Our target is an NlpC/P60 domain-containing protein from Comamonadaceae, and the sequence shown may be just one domain of it.

Target sequence: MKPIDFPTPNPRGWAGLASALGLALLLQGCGTTKPPTSQARPVAQRSEQAVERGRDVALYAMSLLDQGYRWGGRGPATGFDCSGLVVHVFREAAGLDLNGNAAALSRQSRPVQAGALQAGDLLFFNTLGQPNSHVGVYVGQGKFVHAANERSGVRMDRLSDRYYAARFEGAKTMLD

The binder is a nanobody, numbered straight along its chain rather than by an antibody scheme, and it starts as: EVQLVESGGGLVQAGGSLRLSCVASGITISGNSLAWYRQPPGNERDWVATINEVGPHYADSVKGRFTVSRDNAKNTLYLQMNSLEPEDTATYYCWDHYNDIWGQGTLVTVSS

A model of the two together, with the target as the first chain:
């Protein structure tokens, strides 16, 4: 039996319990809402404003290194999980109110063309064996900041590291 | 409309080979991040292989036996599967990260 209707890009193709409810429902739930512009061409070039906001995002993400990790965590006082770090960084450094898990963030963002990666872009990984199960913030020079796990917390890793390179799915941006 | 269509599945004996195809329409796959996933009967969908800007990558269970590639002129993603084992029995799906879309799947059955 084929998957029937696509009423939800939601949660079943990955570790989704109910995590796509928020923003994804708003994007899908109205019946008159046009499909997301996920068909949009990958971003190749950025405005000066997008470059500056991306730098601010990256700098703020780096300021959170060594903060604790917590499943479902959304702030420095409680610790972060991977999407919680991104949500926090974008709210504080770019004034953008995002929500949802890594998969929801992927659906809210626009793809970045290979070779056009810049500071402030989001990197998506399948570290849990499911698409878009992990997300980090690119900070330049092949490095990204992410809330990795409870042992290491918020840390910086290289995209070229064997583990992350193998699991990298693609880059997207919120800052066009 | 963006669409991914898999083909090439079928019944094969253990040790055999199959080549799966995923033809894309409505998008250009050049420079895109594309992946193969599989869903064994009664199990969750598992990652198999990705081709992204860094190159091809494979799950440990298929490394050395499977090869992912793409033909930009035909707008087609391929999965060459060699030395097939019964544990490779699954419905195989292609997935496009940029648009977050799946194909319909193609069934591969490996008999012992």
């Amino acid at each position: 039996m084929k998957p029937i209707d696509f009423p939800t890009p939601n949660p079943r193709g990955w570790a989704g319990l109910a995590s796509a409810l928020g923003l994804a429902l708003l994007l899908q739930g109205c019946g008159t809402t046009k499909p997301p512009t996920s068909q949009a061409r990958p971003v190749a070039q950025r405005s000066e404003q997008a470059v500056e906001r991306g730098r601010d995002v990256a700098l703020y993400a780096m300021s959170l290194l060594d903060q604790g990790y917590r499943w479902g965590g959304r702030g420095p006082a409680t610790g972060f999980d991977c999407s919680g770090l991104v949500v926090h960084v974008f709210r504080e450094a770019a004034g953008l109110d995002l929500n949802g898990n890594a998969a929801a963030l992927s659906r809210q963002s626009r793809p970045v063309q290979a070779g056009a990666l810049q500071a402030g872009d989001l990197l998506f990984f399948n570290t849990l064996g499911q698409p878009n199960s992990h997300v980090g913030v690119y900070v330049g020079q092949g490095k990204f900041v992410h809330a990795a796990n409870e042992r290491s917390g918020v840390r910086m890793d290289r995209l070229s590291d064997r583990y992350y390179a193998a699991r990298f799915e693609g880059a997207k941006t919120m800052l066009d | 409309e963006v669409q991914l269509v898999e083909s090439g599945g079928g019944l094969v004996q253990a040790g055999g080979s199959l080549r799966l195809s995923c033809v894309a329409s409505g998008i250009t796959i050049s420079g895109n991040s594309l992946a193969w996933y599989r869903q064994p009967p009664g199990n969750e969908r598992d990652w198999v292989a990705t081709i992204n800007e860094v190159g091809p990558h494979y799950a440990d269970s298929v490394k050395g036996r499977f090869t992912v590639s793409r033909d930009n002129a035909k707008n087609t993603l391929y999965l060459q599967m060699n030395s097939l084992e019964p544990e490779d029995t699954a419905t195989y799906y292609c997935w496009d990260h940029y648009n977050d879309i799946w194909g319909q799947g193609t069934l591969v059955t490996v008999s012992s």

All structures and effects here come from computation, with outcomes judged from modelled interfaces, and nothing has been measured in the lab.

Let's begin in the third binding loop, CDR3, with the edit Trp95Leu. By the model, this variant is far less likely to bind than the starting design, which stays the running best. In the starting design, the binder's Trp95 lies against Pro131, Asn132 and Glu169 of the target. For Leu95 the model offers no placement we can trust, so the new contacts can't be read. A likely reason is size: leucine is greasy too, but it lacks the broad aromatic surface that tryptophan spreads over this patch.

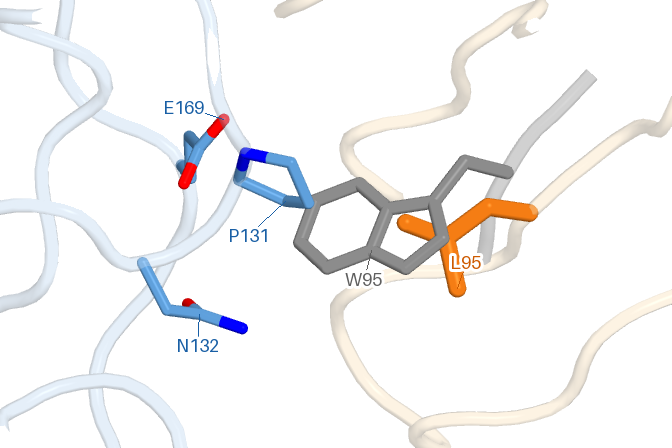
Close-up of Trp95Leu, with the old side chain in gray, the new one in orange, and the target's Pro131, Asn132 and Glu169 in blue. In every panel, a dashed line is a polar contact in that particular model; the text follows the consensus of the predictions, so the two can differ.

Now we move to CDR2, with the edit Glu53Gln. This variant is predicted to bind more weakly, so the starting design remains the running best. The binder's Glu53 rests against the target's Ala114, while Gln53 has no reliable modelled position. The two side chains are almost the same size, but glutamine has no negative charge. Perhaps that charge is useful here, although a contact with a small alanine doesn't show us how.

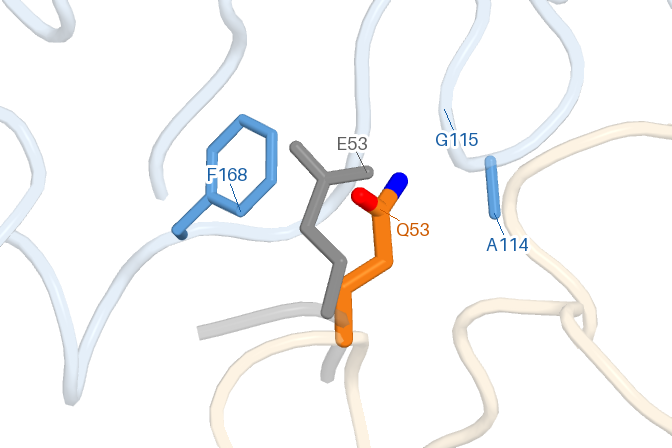
Close-up of Glu53Gln, with the target's Ala114, Gly115 and Phe168.

The next variant makes three edits together in CDR3: Tyr98Leu, Asn99Ser and Asp100Leu. The combination is predicted to be severely damaging, and the running best doesn't change. Before the edits, the binder's Tyr98 packs against the target's Pro42 and Pro111. Its side chain hydrogen-bonds to the backbone of Val112, and its own backbone hydrogen-bonds to Lys172. Asn99 only grazes the target's Gln39, and Asp100 comes just within reach of Arg107 and Asn132. None of the three replacements is placed with confidence. Losing the aromatic ring at 98 may well contribute, but with three edits at once we can't assign the blame.

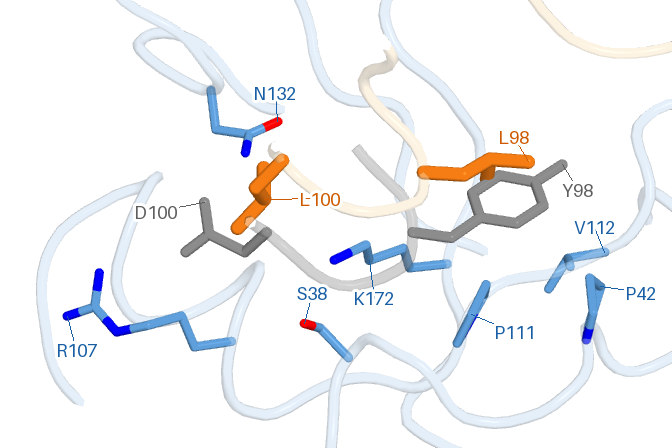
Close-up of Tyr98Leu and Asp100Leu, with the target's Ser38, Pro42, Arg107, Pro111, Val112, Asn132 and Lys172.

Back in CDR2, consider His57Phe. The edit is expected to reduce affinity sharply, and we stay with the starting design. The side chain of the binder's His57 hydrogen-bonds to the backbone of the target's Ala165 and also packs on Ala166. Phe57 has no dependable pose. Phenylalanine keeps a ring but gives up histidine's polarity, which is a plausible reason for the drop.

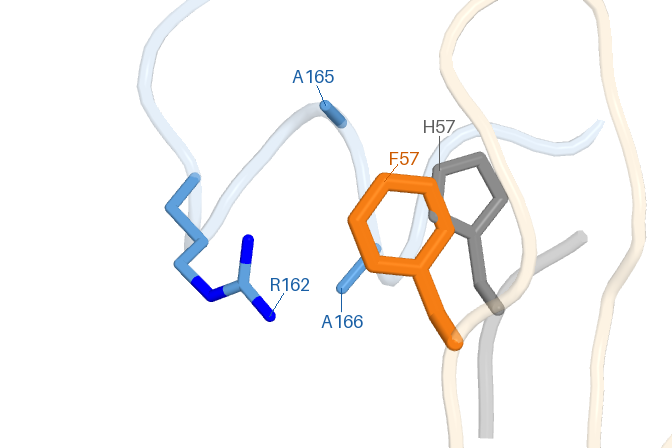
Close-up of His57Phe, with the target's Arg162, Ala165 and Ala166.

At the same position, the next edit is His57Asn. This variant is more likely to bind, by the model, and it becomes the running best. Asn57 keeps the packing on the target's Ala166 but loses the hydrogen bond to Ala165, so the gain doesn't come from that bond. The whole pose shifts a little, and the binder's neighboring Val54 now settles against the target's Phe168. A smaller side chain that is still polar may simply fit better here.

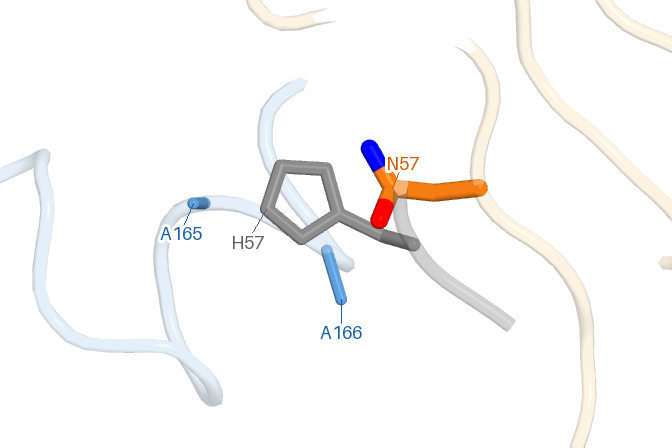
Close-up of His57Asn, with the target's Ala165 and Ala166.

That brings us to the neighbor itself, with Val54Leu in CDR2. The edit is predicted to be strongly advantageous, and it is carried forward. Where the binder's Val54 touches only Phe168 of the target, Leu54 reaches Leu159, Ala165 and Phe168, again with some shift in the pose. This one reads easily: a slightly longer greasy side chain probably covers more of a greasy patch.

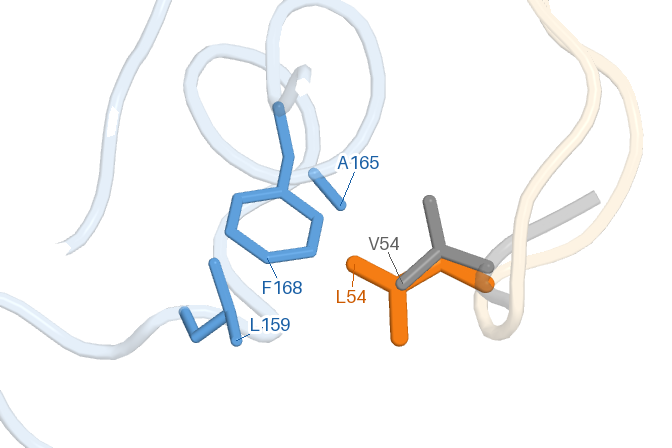
Close-up of Val54Leu, with the target's Leu159, Ala165 and Phe168.

If longer helps, what about longer still? The edit is Leu54Tyr, and it is predicted to bind far more weakly than the running best, which keeps Leu54. Yet the contact list grows. Tyr54 touches the target's Leu159, Ser160, Ala165 and Phe168. Elsewhere in the shifted pose, the binder's Tyr37 gains a hydrogen bond to Asn126, Asn52 gains one to the backbone of Ala165, and His97 gains one to the backbone of Glu169 while losing its own backbone's bond to Lys172. So the contacts don't account for the result. Tyrosine may be too bulky or too polar for this patch.

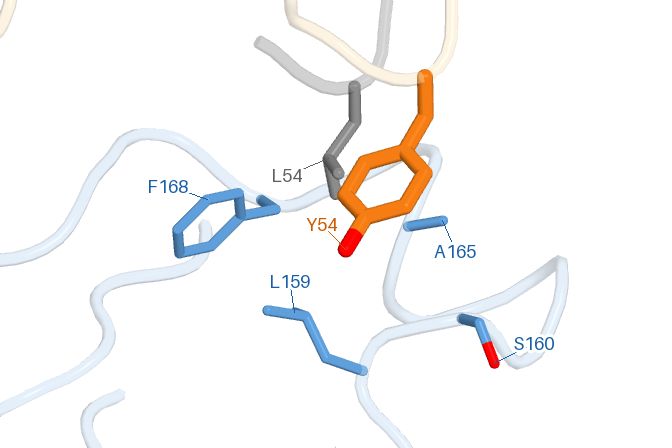
Close-up of Leu54Tyr, with the target's Leu159, Ser160, Ala165 and Phe168.

We return to position 57, this time starting from asparagine: Asn57Phe. The model expects a large loss of affinity, and the running best holds. Again there is no lost contact to point to, since Phe57 packs on the target's Ala165 as well as the Ala166 that Asn57 already touches. As with the earlier phenylalanine here, a large nonpolar ring seems a poor match for the site.

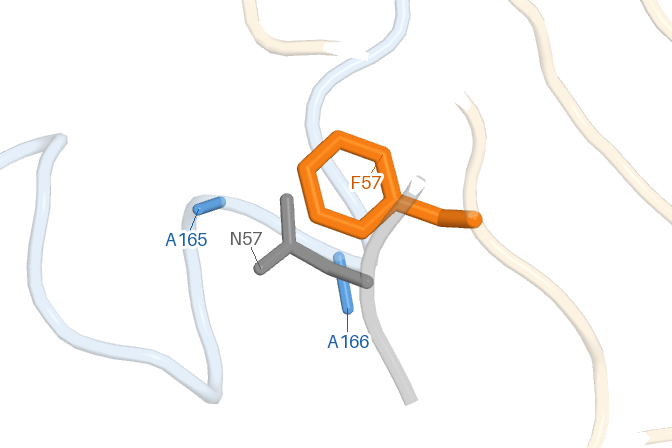
Close-up of Asn57Phe, with the target's Ala165 and Ala166.

Next in CDR2 comes Asn52Asp. This edit is predicted to be very harmful, and it isn't kept. In the running best, the side chain of the binder's Asn52 hydrogen-bonds to the backbone of the target's Phe168. Asp52 gets no convincing placement. Asparagine and aspartate are nearly the same size, so the added negative charge is the natural suspect.

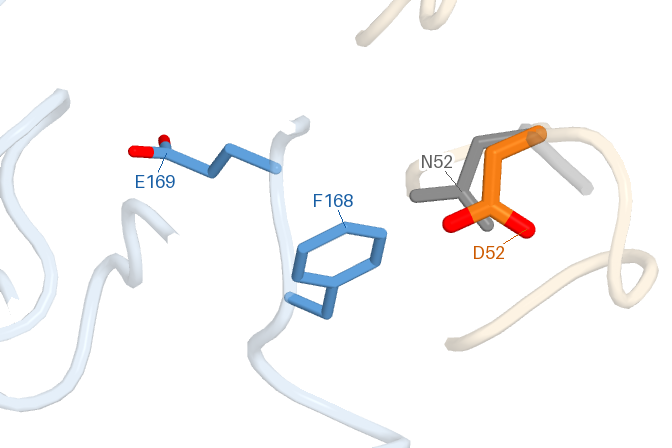
Close-up of Asn52Asp, the variant laid onto the earlier design's pose, with the target's Phe168 and Glu169.

Position 57 comes up once more, with Asn57Val. This variant is much less likely to bind, by the model, and Asn57 stays. Val57 still packs on the target's Ala166, but the pose shifts and the binder's Tyr37 loses its packing on Gln130. Valine is small, so bulk alone can't explain the trouble at 57. Loss of polarity is the feature it shares with phenylalanine.

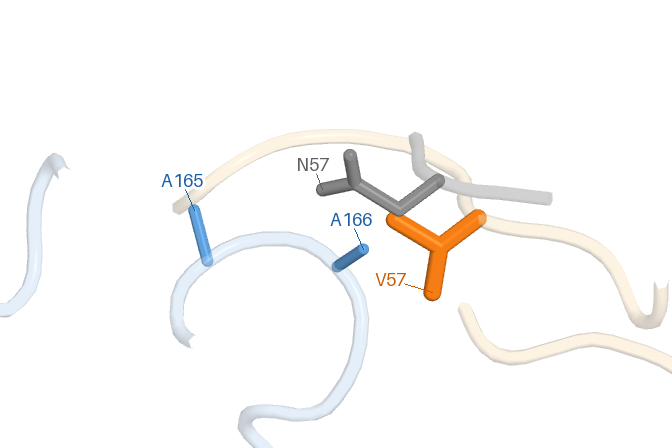
Close-up of Asn57Val, with the target's Ala165 and Ala166.

Now an edit at the edge of the contact area, Thr50Asp, also in CDR2. It is expected to reduce affinity by a wide margin, and the running best is unchanged. The binder's Thr50 makes only slight contact with the target's Asn126 and Phe168, and Asp50 can't be placed with any certainty. A negative charge beside a greasy phenylalanine is probably unwelcome, even where the original residue does little.

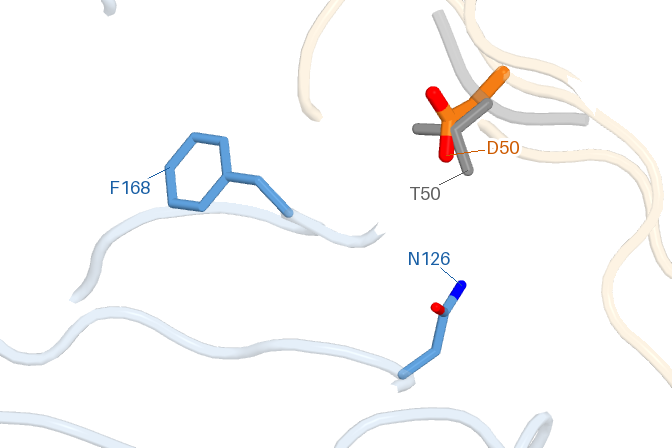
Close-up of Thr50Asp, the variant laid onto the earlier design's pose, with the target's Asn126 and Phe168.

Over in CDR1, the edit is Gly31Pro. It is predicted to be damaging, though not among the most severe, and the running best keeps its glycine. The binder's Gly31 lies just within touching distance of the target's Ala114, and Pro31 makes no lasting contact at all. So little contact is at stake that it can't explain the result. Proline is bulkier and stiffer than glycine, which may disturb the loop.

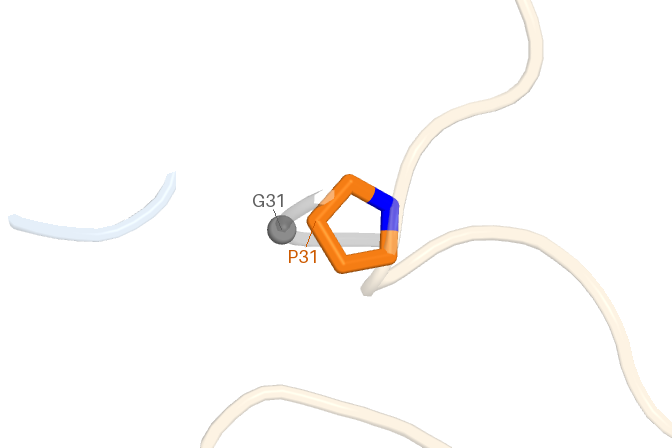
Close-up of Gly31Pro, where no target residue is close enough to be drawn.

Here is a gentler edit in CDR3, Tyr98Phe, which removes only a hydroxyl group. It is predicted to be tolerated, with affinity about level, so it doesn't displace the running best. Phe98 still packs on the target's Pro42 and Pro111. Gone are the side chain's hydrogen bond to the backbone of Val112 and the binder backbone's bond to Lys172. It seems the aromatic packing matters more here than those two bonds.

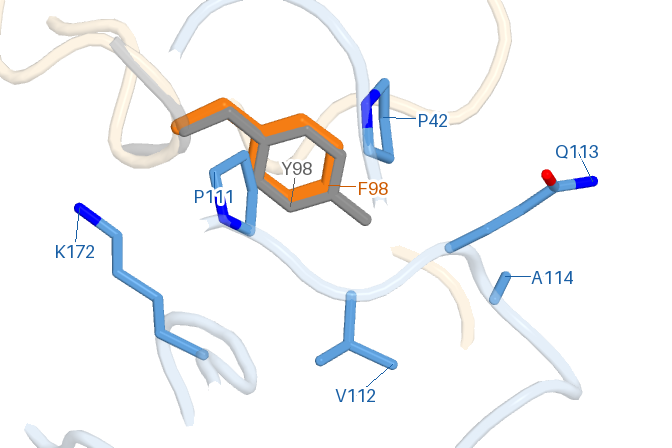
Close-up of Tyr98Phe, with the target's Pro42, Pro111, Val112, Gln113, Ala114 and Lys172.

Glu53Gln now gets a second hearing, because the running best has changed around it. In this setting the edit is predicted to bind far more weakly, and Glu53 stays. This time the model does place Gln53, and it packs on the target's Ala114 just as Glu53 does. The listed contact is identical, so it explains nothing. What differs is the negative charge, and its loss is the simplest candidate in both settings.

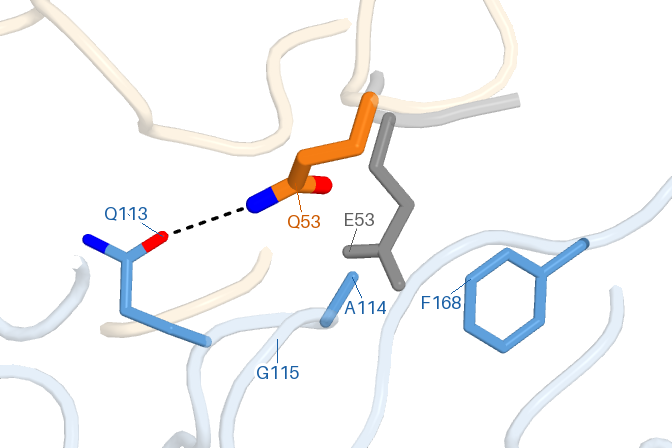
Close-up of Glu53Gln in the newer design, with the target's Gln113, Ala114, Gly115 and Phe168.

Trp95 is also tested again, now as Trp95Glu. The edit is predicted to be highly damaging, and it is set aside. The tryptophan packs on the target's Pro131, Asn132 and Glu169, whereas Glu95 has no pose worth trusting. Glutamate loses the broad aromatic surface, as leucine did, and it also brings a negative charge close to the target's own Glu169. Either could plausibly hurt.

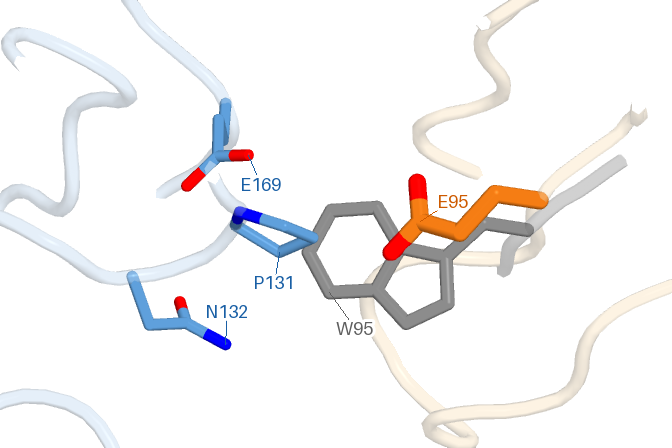
Close-up of Trp95Glu, with the target's Pro131, Asn132 and Glu169.

The next variant combines three edits: Thr28Ser in CDR1, with His97Trp and Asp100Gly in CDR3. Together they are expected to enhance affinity, and the variant becomes the running best. The binder's His97 packs on the target's Phe124, Glu169, Gly170 and Lys172, hydrogen-bonds to Asn132, and bonds to Lys172 through its backbone. Trp97 keeps the packing and the Asn132 bond, adds Ala171, and drops the backbone bond. Residue 28 has no steady contact before or after, and Asp100's faint touch on Arg107 disappears with glycine.

There are costs too: the binder's Tyr37 loses its hydrogen bond to Glu169, and Trp95 lets go of Asn132 and Glu169. The larger aromatic surface of Trp97 may be what pays for this, but no variant tests it alone.

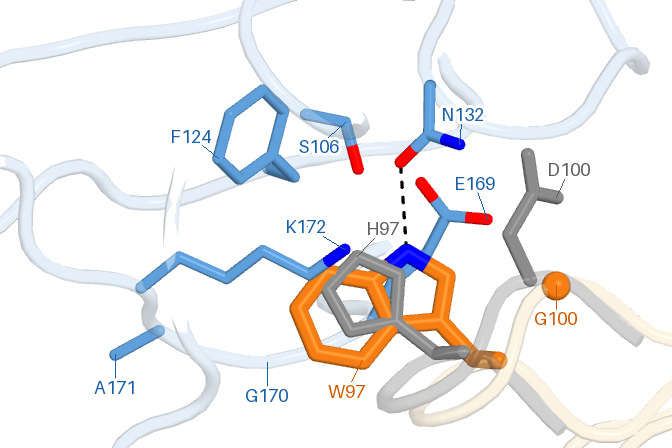
Close-up of His97Trp and Asp100Gly, with the target's Ser106, Phe124, Asn132, Glu169, Gly170, Ala171 and Lys172.

Then comes Ile27Leu in CDR1. It is predicted to be harmless, with no real change in either direction, so the running best stays as it is. Both Ile27 and Leu27 just brush the target's Gln39, and the binder's Val2 picks up some packing on Ser38. Isoleucine and leucine are alike in size and greasiness, which fits so quiet a result.

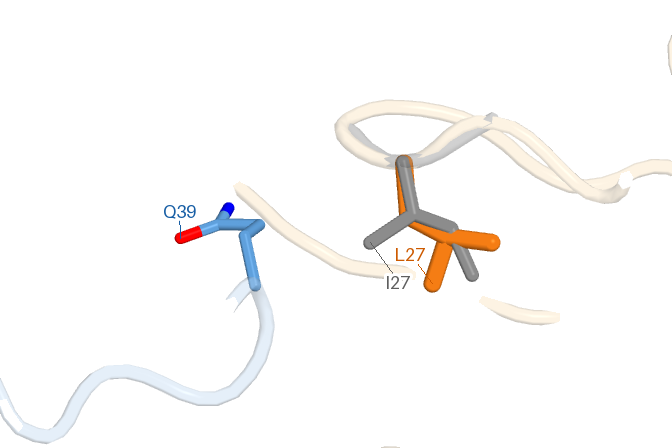
Close-up of Ile27Leu, the old binder laid onto the new pose, with the target's Gln39.

That leaves the variant with Ser28, Trp97 and Gly100, built on Leu54 and Asn57, as the overall best, and it is predicted to bind far more tightly than the starting design: EVQLVESGGGLVQAGGSLRLSCVASGISISGNSLAWYRQPPGNERDWVATINELGPNYADSVKGRFTVSRDNAKNTLYLQMNSLEPEDTATYYCWDWYNGIWGQGTLVTVSS

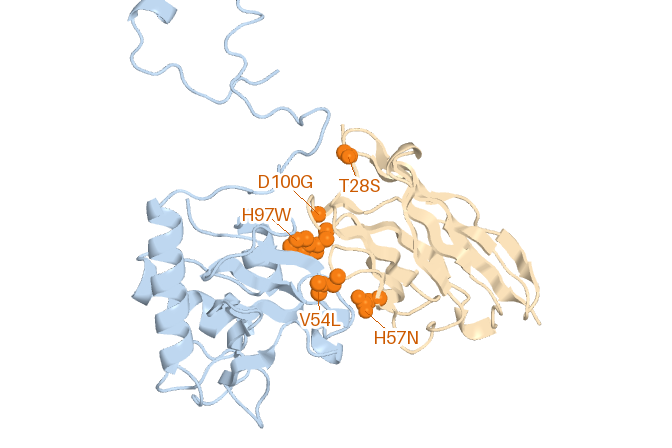
The whole complex, with the target in pale blue, the binder in pale orange, and the side chains that differ from the start as orange spheres.

So what does this target want from a binder, as far as the predictions go? They favor a mostly greasy and aromatic surface, with polar groups at a few particular places.

In CDR2, position 54 favors a mid-sized greasy side chain against the target's Leu159, Ala165 and Phe168: leucine is preferred to valine, and tyrosine does badly. Position 57, beside Ala166, favors small and polar. Asparagine is preferred to histidine, while phenylalanine and valine both fare poorly. Position 52 favors asparagine, which bonds to the backbone of Phe168, over aspartate. Position 53 favors glutamate over glutamine in both settings, for reasons the contacts don't reveal.

In CDR3, position 95 favors tryptophan against Pro131, over both leucine and glutamate. Position 98 favors an aromatic ring against Pro42 and Pro111, and the hydroxyl looks dispensable. Leucine there was tried only alongside other edits, so its own effect is unknown. Tryptophan at 97 looks promising across Phe124 and the stretch from Glu169 to Lys172, but its credit is shared with the edits at 28 and 100.

As for what to avoid, the predictions speak against new negative charges at 50, 52 and 95, and against proline at 31. They also warn against judging by contacts alone, since several variants keep or add contacts and are still predicted to bind far more weakly. Other contact residues, such as the binder's Ser33, Tyr37, Arg45, Trp47 and Trp102, were never varied, so their importance is only suggested by the modelled pose.